Substitutions in an antibody Fv modelled against a lipoyl domain-containing protein

Target, from a lipoyl domain-containing protein of Streptomyces pristinaespiralis: MAQTTVVTAARPGWVEDGQWDEFQLFVHLSVGAGDRVWKNQPLFDLETVKVRFEVPSPVEGKVLGVYVDDGARVGPNAPIMKIAF

Starting Fv: VH: EVKLLESGGGLVKPGGSLKLSCTASGISFDDIALSWVRQIPEKRLEWVASIYNEENAYYPDSVAGRFTISRDNVRNILYLQMSSLRSEDTALYYCARTTKFAYWGQGTLVTVSS VL: DIVMTQAAFSNPVTLGTSASISCRSTKSLVSPSGRTYLYWYLQKPGQSPQLLIYQLSKLFSGVPNRFSSSGSGTDFTLRISRVEAEDVGVYYCAQDLESPYTFGGGTKLEIK

Folding the sequences together gives this model.
Amino acid sequence: MAQTTVVTAARPGWVEDGQWDEFQLFVHLSVGAGDRVWKNQPLFDLETVKVRFEVPSPVEGKVLGVYVDDGARVGPNAPIMKIAF
Amino acid sequence: EVKLLESGGGLVKPGGSLKLSCTASGISFDDIALSWVRQIPEKRLEWVASIYNEENAYYPDSVAGRFTISRDNVRNILYLQMSSLRSEDTALYYCARTTKFAYWGQGTLVTVSS
Amino acid sequence: DIVMTQAAFSNPVTLGTSASISCRSTKSLVSPSGRTYLYWYLQKPGQSPQLLIYQLSKLFSGVPNRFSSSGSGTDFTLRISRVEAEDVGVYYCAQDLESPYTFGGGTKLEIK
């Protein structure tokens, strides 16, 4: 039985908790549904004006689906994709 | 299908001003970052402005202080206000989606000449 | 500024054979996480640029898999297998690792 996890637009550790809600985030996808991914493989960036937050895969697995369109603005902690492992 | 359409280009004298517009179908400007990129005829492409939200815009040194990118999300229109124009600003100006520069309009020609 | 350099012309190719287009950057395009911020665009005659490849080697939606790209941190190659007439145009490499975002001068692909 496969396990799944949802990868979100989670706050980077160096960003204060209250500040994350103030960011306007744009998703720059690097993988899509059906792709196999390695643990720590970059899945997408969260872009602001000049800063990118690269988001790595927490697991080795297969991307089951992507909840957002490439380039779309997303809210803090929004679900981005689901991975089976 | 995403379509971007620029307008507002024309002939202007050095030191003059011009405002370009870009409209879209098939994509909402509310949810994306947008850019202007210019092309000197049959030559290189040059990024000239990006806007990530209503208040956050970014420019290369070559146009900083002279160009202003803005948008009207109600009307789904992107703008580029150009001032203090110089002959080297002569180019075909494209609007594009900033992320990956994935979608481009057809361009609008700006000619700066006495 | 990161300068992207391309030759202005490729050698003319016969339809159905392969072509290669080179691009060089003055600085590594590899981020600390290992991602390479290199992009390829095609501008067909009379048209605006269109995205072919993003992040070094990933095909944009709708782009045929006869296009591929590889490279190191500063040296990049676009390869087109089985060149077709519709592939004629100018190919640009670009980087968005850091501002200002920059493009190569373009390489024109010609058919014999």

The modelled site on the target comprised strand residues Phe26, Val27, His28, Leu29, Asp45, Glu47, Arg52 and Glu54, and loop residues Gln24, Ser30, Pro42, Thr48 to Lys50 and Asp69 to Arg73. Binder residues are labelled VH or VL, and numbering is sequential along each chain. All structures and binding changes described here were computed, not measured.

1. The first mutant combined VH Ile32→Val in CDR-H1 with VH Tyr52→Thr in CDR-H2, and predicted binding was reduced relative to the start. One substitution shortened an aliphatic side chain, and the other replaced an aromatic ring with a small polar group. Neither the starting Fv nor the mutant could be placed reliably on the target, so contacts could not explain the difference. Both substitutions were dropped.

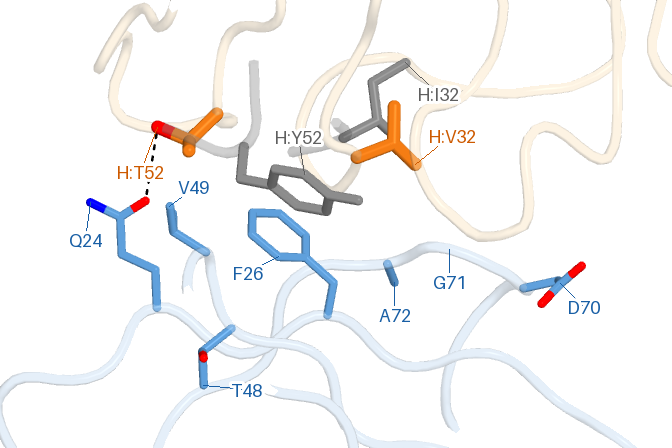
VH Ile32→Val and VH Tyr52→Thr, with old side chains in gray, new ones in orange, and target residues including Phe26, Val49 and Gly71 in blue. The close-ups each come from a single predicted structure, whose polar contacts are dashed; the text counts only contacts that most of the models share.

2. VL Arg35→Gln, in CDR-L1, was predicted to be harmful. It removed a positive charge while keeping a polar side chain. The binding mode was again uncertain, leaving no structural explanation, and the starting Fv remained the best design so far.

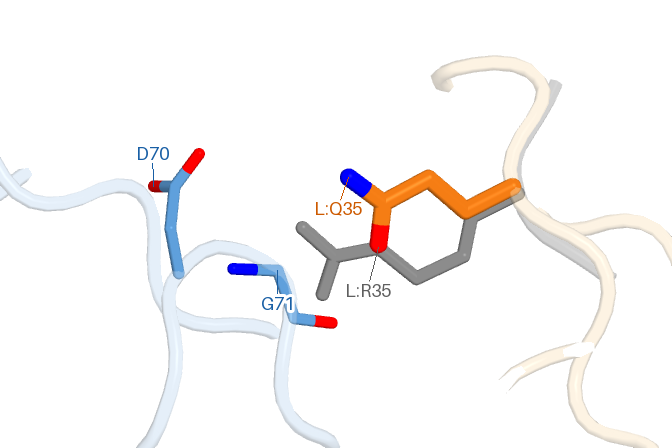
VL Arg35→Gln, shown with target Asp70 and Gly71.

3. With VH Ile32→Tyr, predicted affinity rose. The Fv now had a well-defined position, in which VH Tyr32 lay against target Gly71 and Ala72 and hydrogen-bonded to Asp69. Glycine and alanine leave a loop's backbone accessible, which probably suited a flat ring, and tyrosine also offers a hydroxyl that isoleucine lacks. This mutant became the best design so far.

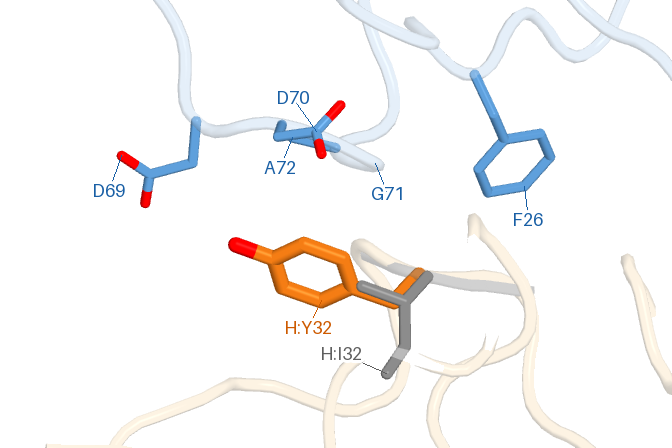
VH Ile32→Tyr, shown with target Phe26 and Asp69 to Ala72.

4. VH Lys100→Tyr, in CDR-H3, caused a large predicted loss. The lysine had rested against target His28, hydrogen-bonded to the Leu29 backbone and formed a salt bridge with Asp70. With tyrosine, no reliable complex emerged. A flexible chain ending in a positive charge apparently served this spot better than a bulky neutral ring, and VH Lys100 was retained.

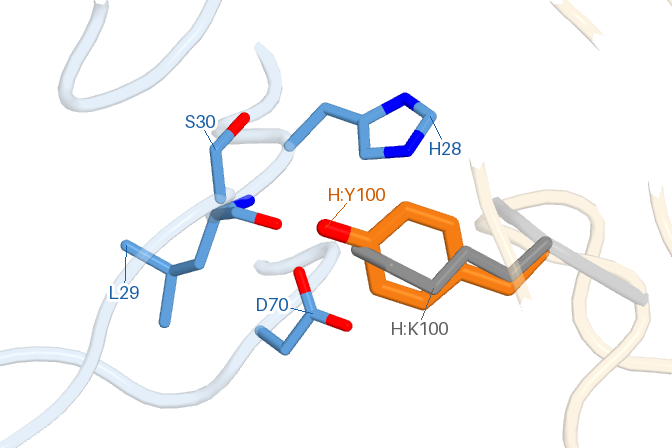
VH Lys100→Tyr, shown with target His28, Leu29, Ser30 and Asp70.

5. The VH Tyr32→Leu mutant was expected to be a much weaker binder. The tyrosine had engaged target Asp69, Gly71 and Ala72, whereas leucine, like the original isoleucine, left the Fv without a defined position. Hydrophobic bulk alone therefore seemed insufficient, although the contributions of the ring and its hydroxyl were not separated. The tyrosine stayed.

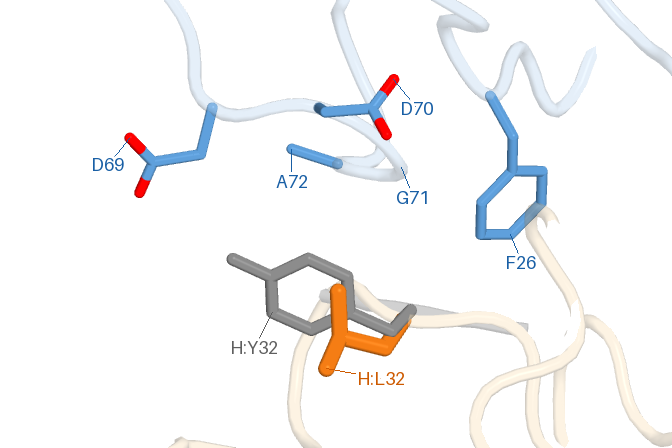
VH Tyr32→Leu, shown with target Phe26 and Asp69 to Ala72.

6. Pairing VL Tyr54→Phe in the framework with VL Ser99→Arg in CDR-L3 gave a predicted gain. VL residue 54 only grazed target Leu29 and Ser30, with or without its hydroxyl. VL Ser99 had made no lasting contact, but the longer arginine reached the backbone of target Val49 and hydrogen-bonded to it. That bond may have contributed, though neither substitution was tested alone. Both were carried forward.

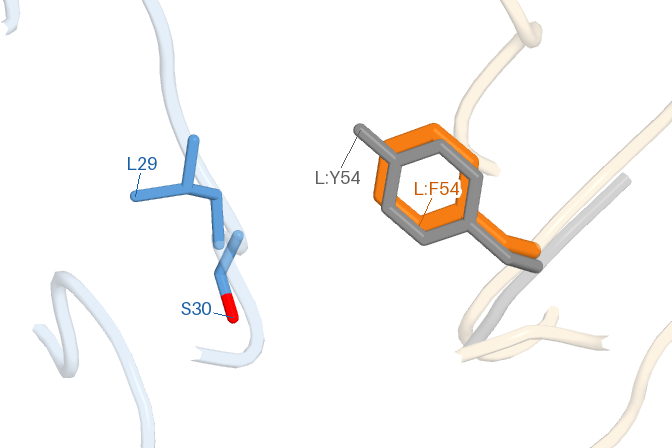
VL Tyr54→Phe, shown with target Leu29 and Ser30.

7. When VH Tyr32→Arg was combined with VH Arg97→Tyr in CDR-H3, predicted affinity fell sharply. VH Arg32 formed a salt bridge with target Asp69 and still touched Ala72, but lacked the tyrosine's packing against Gly71. VH Tyr97 kept a hydrogen bond to the target Asp70 backbone, while giving up a positive charge near that acidic residue. Elsewhere, VH Asp30 lost its salt bridge with target Arg73, and VH Ala33 its contact with target Phe26. The pair may have disturbed the seating of CDR-H1, and it was discarded.

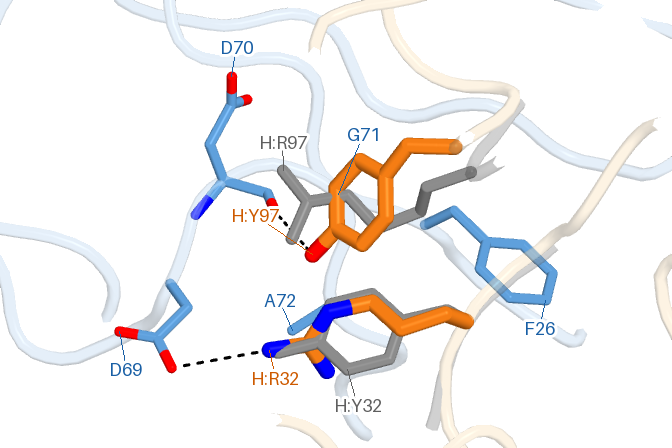
VH Tyr32→Arg and VH Arg97→Tyr, shown with target Phe26 and Asp69 to Ala72.

8. VH Asp30→Glu in CDR-H1 was made together with VL Arg35→Gln, and predicted binding was improved. VH Asp30 had held target Arg73 through a salt bridge and a backbone hydrogen bond. The glutamate only brushed that residue, and neighbouring VH Asp31 took over the salt bridge. VL Gln35 preserved the arginine's hydrogen bond to target Ser30 and its packing against Pro42, suggesting that these needed no charge.

Elsewhere, VL Phe54 settled against target Ser30, VL Arg99 exchanged its bond to target Val49 for a salt bridge with Glu47, and VH Ala33 left target Phe26. The predicted gain could not be assigned to either substitution. Both were kept, including the glutamine that had been unfavorable alone in the starting Fv.

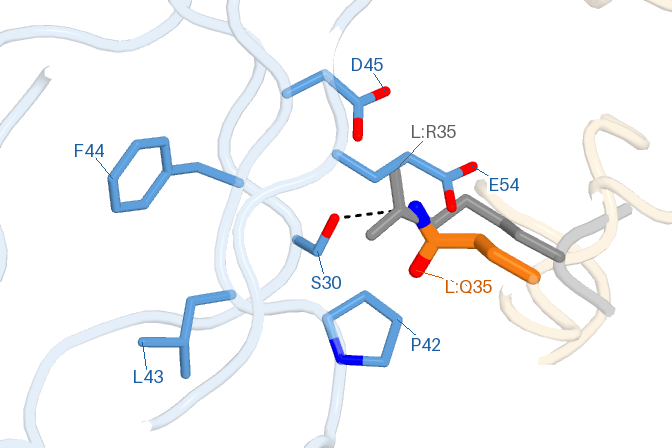
VL Arg35→Gln, shown with target residues including Ser30, Pro42, Asp45 and Glu54.

9. VH Thr99→Asn, in CDR-H3, was predicted to be very harmful. The threonine had fitted against target His28 and Gly71, and the mutant had no dependable binding mode. Asparagine is longer and more polar and lacks threonine's methyl-bearing branch, so it probably filled this space poorly. It was not retained.

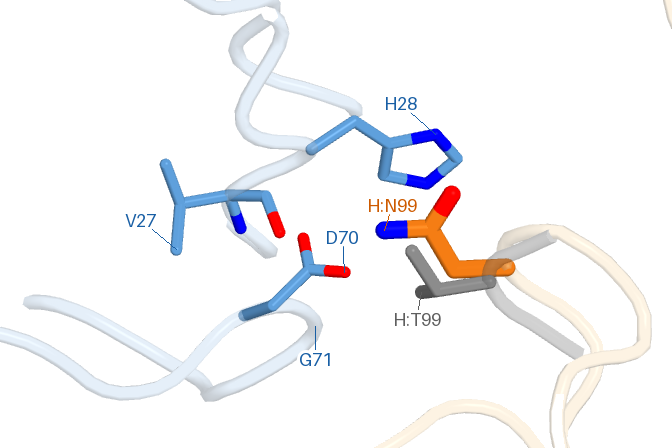
VH Thr99→Asn, shown with target Val27, His28, Asp70 and Gly71.

10. The mutant carrying VH Tyr52→Asp and VH Thr99→Ser showed a large predicted loss. VH Tyr52 had packed against target Phe26 and Glu47 and hydrogen-bonded to the latter, while VH Thr99 had contacted target His28 and Gly71. The new complex was too uncertain to interpret. Aspartate might have been repelled by target Glu47, and serine lacks a methyl group for packing, so either could have contributed. Neither was kept.

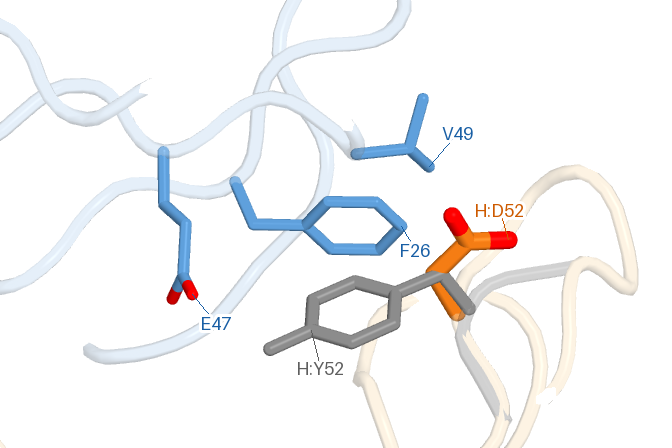
VH Tyr52→Asp, shown with target Phe26, Glu47 and Val49.

11. After VH Asp31→Ser in CDR-H1, predicted binding was greatly reduced. The aspartate had engaged target Arg73 through a salt bridge and a hydrogen bond between their backbones, and without it the Fv had no settled position. Serine could in principle make the same backbone bond, which pointed to the missing charge as the likelier cause. VH Asp31 was retained.

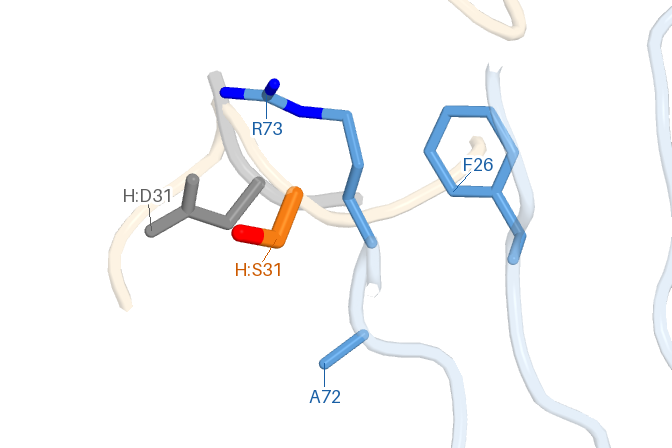
VH Asp31→Ser, shown with target Phe26, Ala72 and Arg73.

12. VH Tyr32→Ala with VL Tyr37→Ser in CDR-L1 produced a mutant expected to be a far weaker binder. VH Tyr32 had covered target Gly71 and Ala72, though by this stage it no longer hydrogen-bonded to Asp69. VL Tyr37 had hydrogen-bonded to target Asp45 and Glu54 and lain against Asp45 and Arg52. The short replacements presumably could not span these gaps, and no reliable complex was obtained. Their separate effects were unknown, and both were rejected.

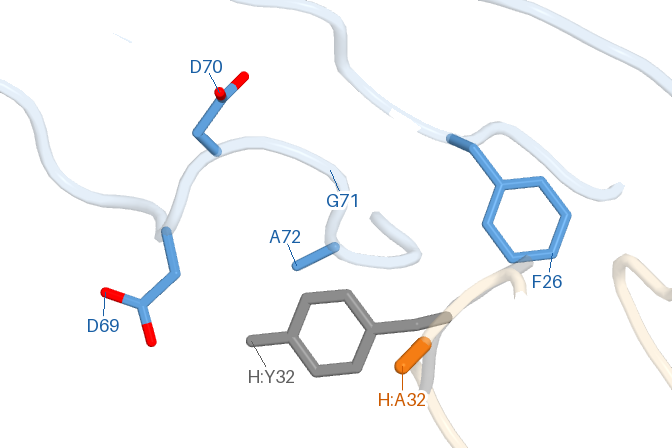
VH Tyr32→Ala, shown with target Phe26 and Asp69 to Ala72.

13. With VH Tyr52→His and VL Arg99→Asn, predicted affinity fell steeply. Both original residues had engaged target Glu47, the tyrosine by a hydrogen bond and packing, and the arginine by a salt bridge. Neither replacement maintained contact with the target, and the Fv shifted. VH Asp31 also lost its salt bridge with target Arg73, and VL Tyr37 its packing against target Arg52. Releasing target Glu47 from both chains at once may have loosened the wider interface. The best design so far was unchanged.

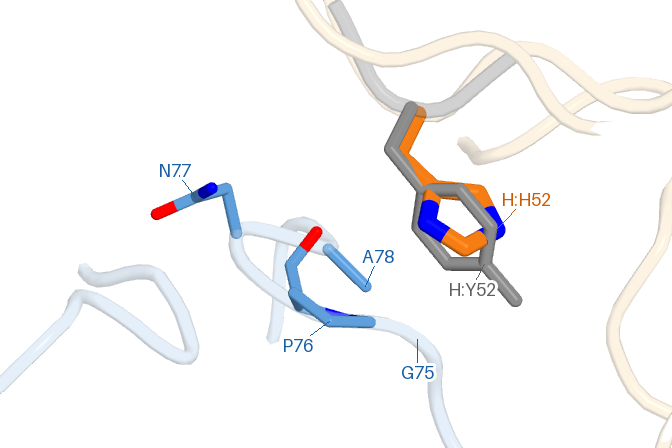
VH Tyr52→His, with the earlier binder superimposed on the mutant's pose, shown with target Gly75 to Ala78.

14. VH Asn53→Asp in CDR-H2 and VL Tyr101→Arg in CDR-L3 were together predicted to be helpful. Their own contacts did not explain this. VH Asn53 had hydrogen-bonded to target Gln24, whereas the aspartate only skimmed Gln24 and Arg73. VL Tyr101 had lightly touched target Glu47, and the arginine found no consistent partner.

Elsewhere, VH Ala33 regained its packing against target Phe26, VH Tyr52 met target Thr48 and VL Gln55 met target His28, although VH Tyr58 lost a hydrogen bond to the target Val49 backbone. The benefit may thus have come indirectly, through closer packing. Both substitutions were carried forward.

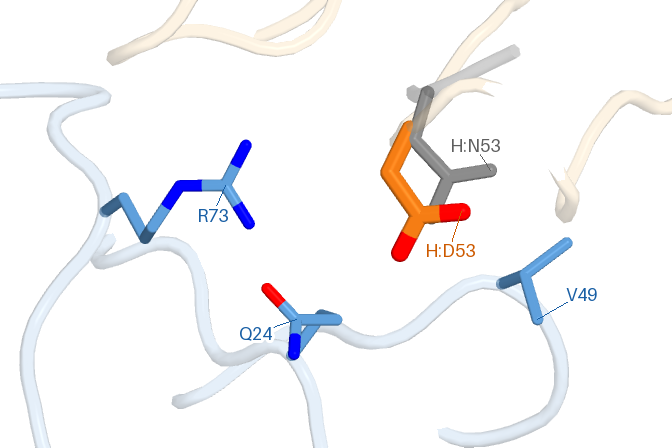
VH Asn53→Asp, shown with target Gln24, Val49 and Arg73.

15. VH Tyr52→Ala, made alone, gave a predicted gain. The tyrosine had contacted target Phe26, Glu47, Thr48 and Val49, with a hydrogen bond to Glu47. Alanine instead sat against target Gln24 and Phe26, and its backbone hydrogen-bonded to Arg73. VH Ser50 gained packing against target Val49, and VH Tyr58 against target Lys50. In exchange, VH Asn56 left target Val49, VL Gln35 lost its bond to target Ser30, and VL Arg99 came near the like-charged target Arg52.

Removing the ring probably let CDR-H2 settle into a better fit. Threonine, aspartate and histidine had each been tried here only alongside another substitution, so those predicted losses had not shown that tyrosine was required. The alanine was kept.

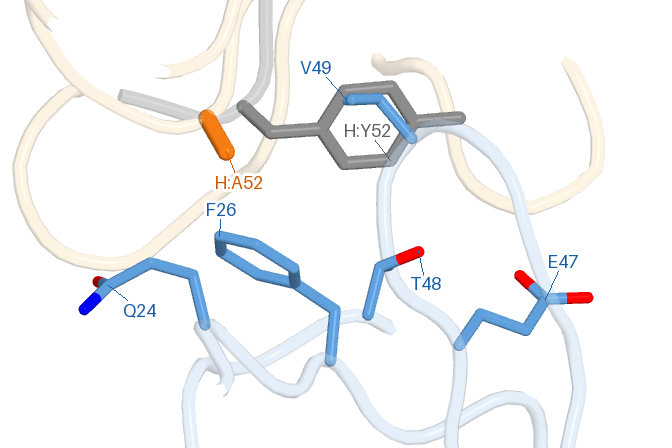
VH Tyr52→Ala, shown with target Gln24, Phe26, Glu47, Thr48 and Val49.

Mutant 15 was the best overall. It had a confidently modelled interface and was expected to be a much stronger binder than the start. It carried VH Asp30→Glu, Ile32→Tyr, Tyr52→Ala and Asn53→Asp, together with VL Arg35→Gln, Tyr54→Phe, Ser99→Arg and Tyr101→Arg.

Final Fv: VH: EVKLLESGGGLVKPGGSLKLSCTASGISFEDYALSWVRQIPEKRLEWVASIADEENAYYPDSVAGRFTISRDNVRNILYLQMSSLRSEDTALYYCARTTKFAYWGQGTLVTVSS VL: DIVMTQAAFSNPVTLGTSASISCRSTKSLVSPSGQTYLYWYLQKPGQSPQLLIFQLSKLFSGVPNRFSSSGSGTDFTLRISRVEAEDVGVYYCAQDLERPRTFGGGTKLEIK

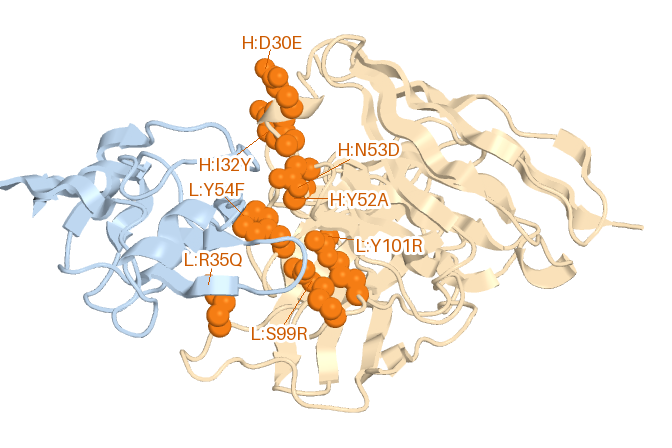
The whole final complex, with the target in pale blue, the binder in pale orange and side chains that differ from the start as orange spheres.

The predictions favored a binder that gripped the target's Asp69 to Arg73 loop and nearby His28. This called for tyrosine at VH 32 over target Gly71 and Ala72, a compact, branched threonine at VH 99 against target His28 and Gly71, and positive side chains at VH 97 and VH 100 paired with target Asp70. Aspartate was preferred to serine at VH 31 beside target Arg73, although only its backbone bond persisted in the final model. At VH 52, facing target Gln24 and Phe26, a small alanine was preferred even to a well-connected tyrosine.

On the VL side, the favored arrangement had VL Tyr37 hydrogen-bonding to target Asp45 and Glu54, supported by VL Ser31 and VL Ser33 at Glu54. VL Asp96 paired with target Arg52, and a long arginine at VL 99 reached the target Val49 backbone. None of these VL positions was tested alone.

The clearest changes to avoid, according to the predictions, were an aliphatic residue at VH 32, serine at VH 31, asparagine at VH 99 and a neutral ring at VH 100. Evidence from pairs also argued against swapping the residues at VH 32 and VH 97, combining VH Asp52 with VH Ser99, truncating VH Tyr32 and VL Tyr37 together, and combining VH His52 with VL Asn99.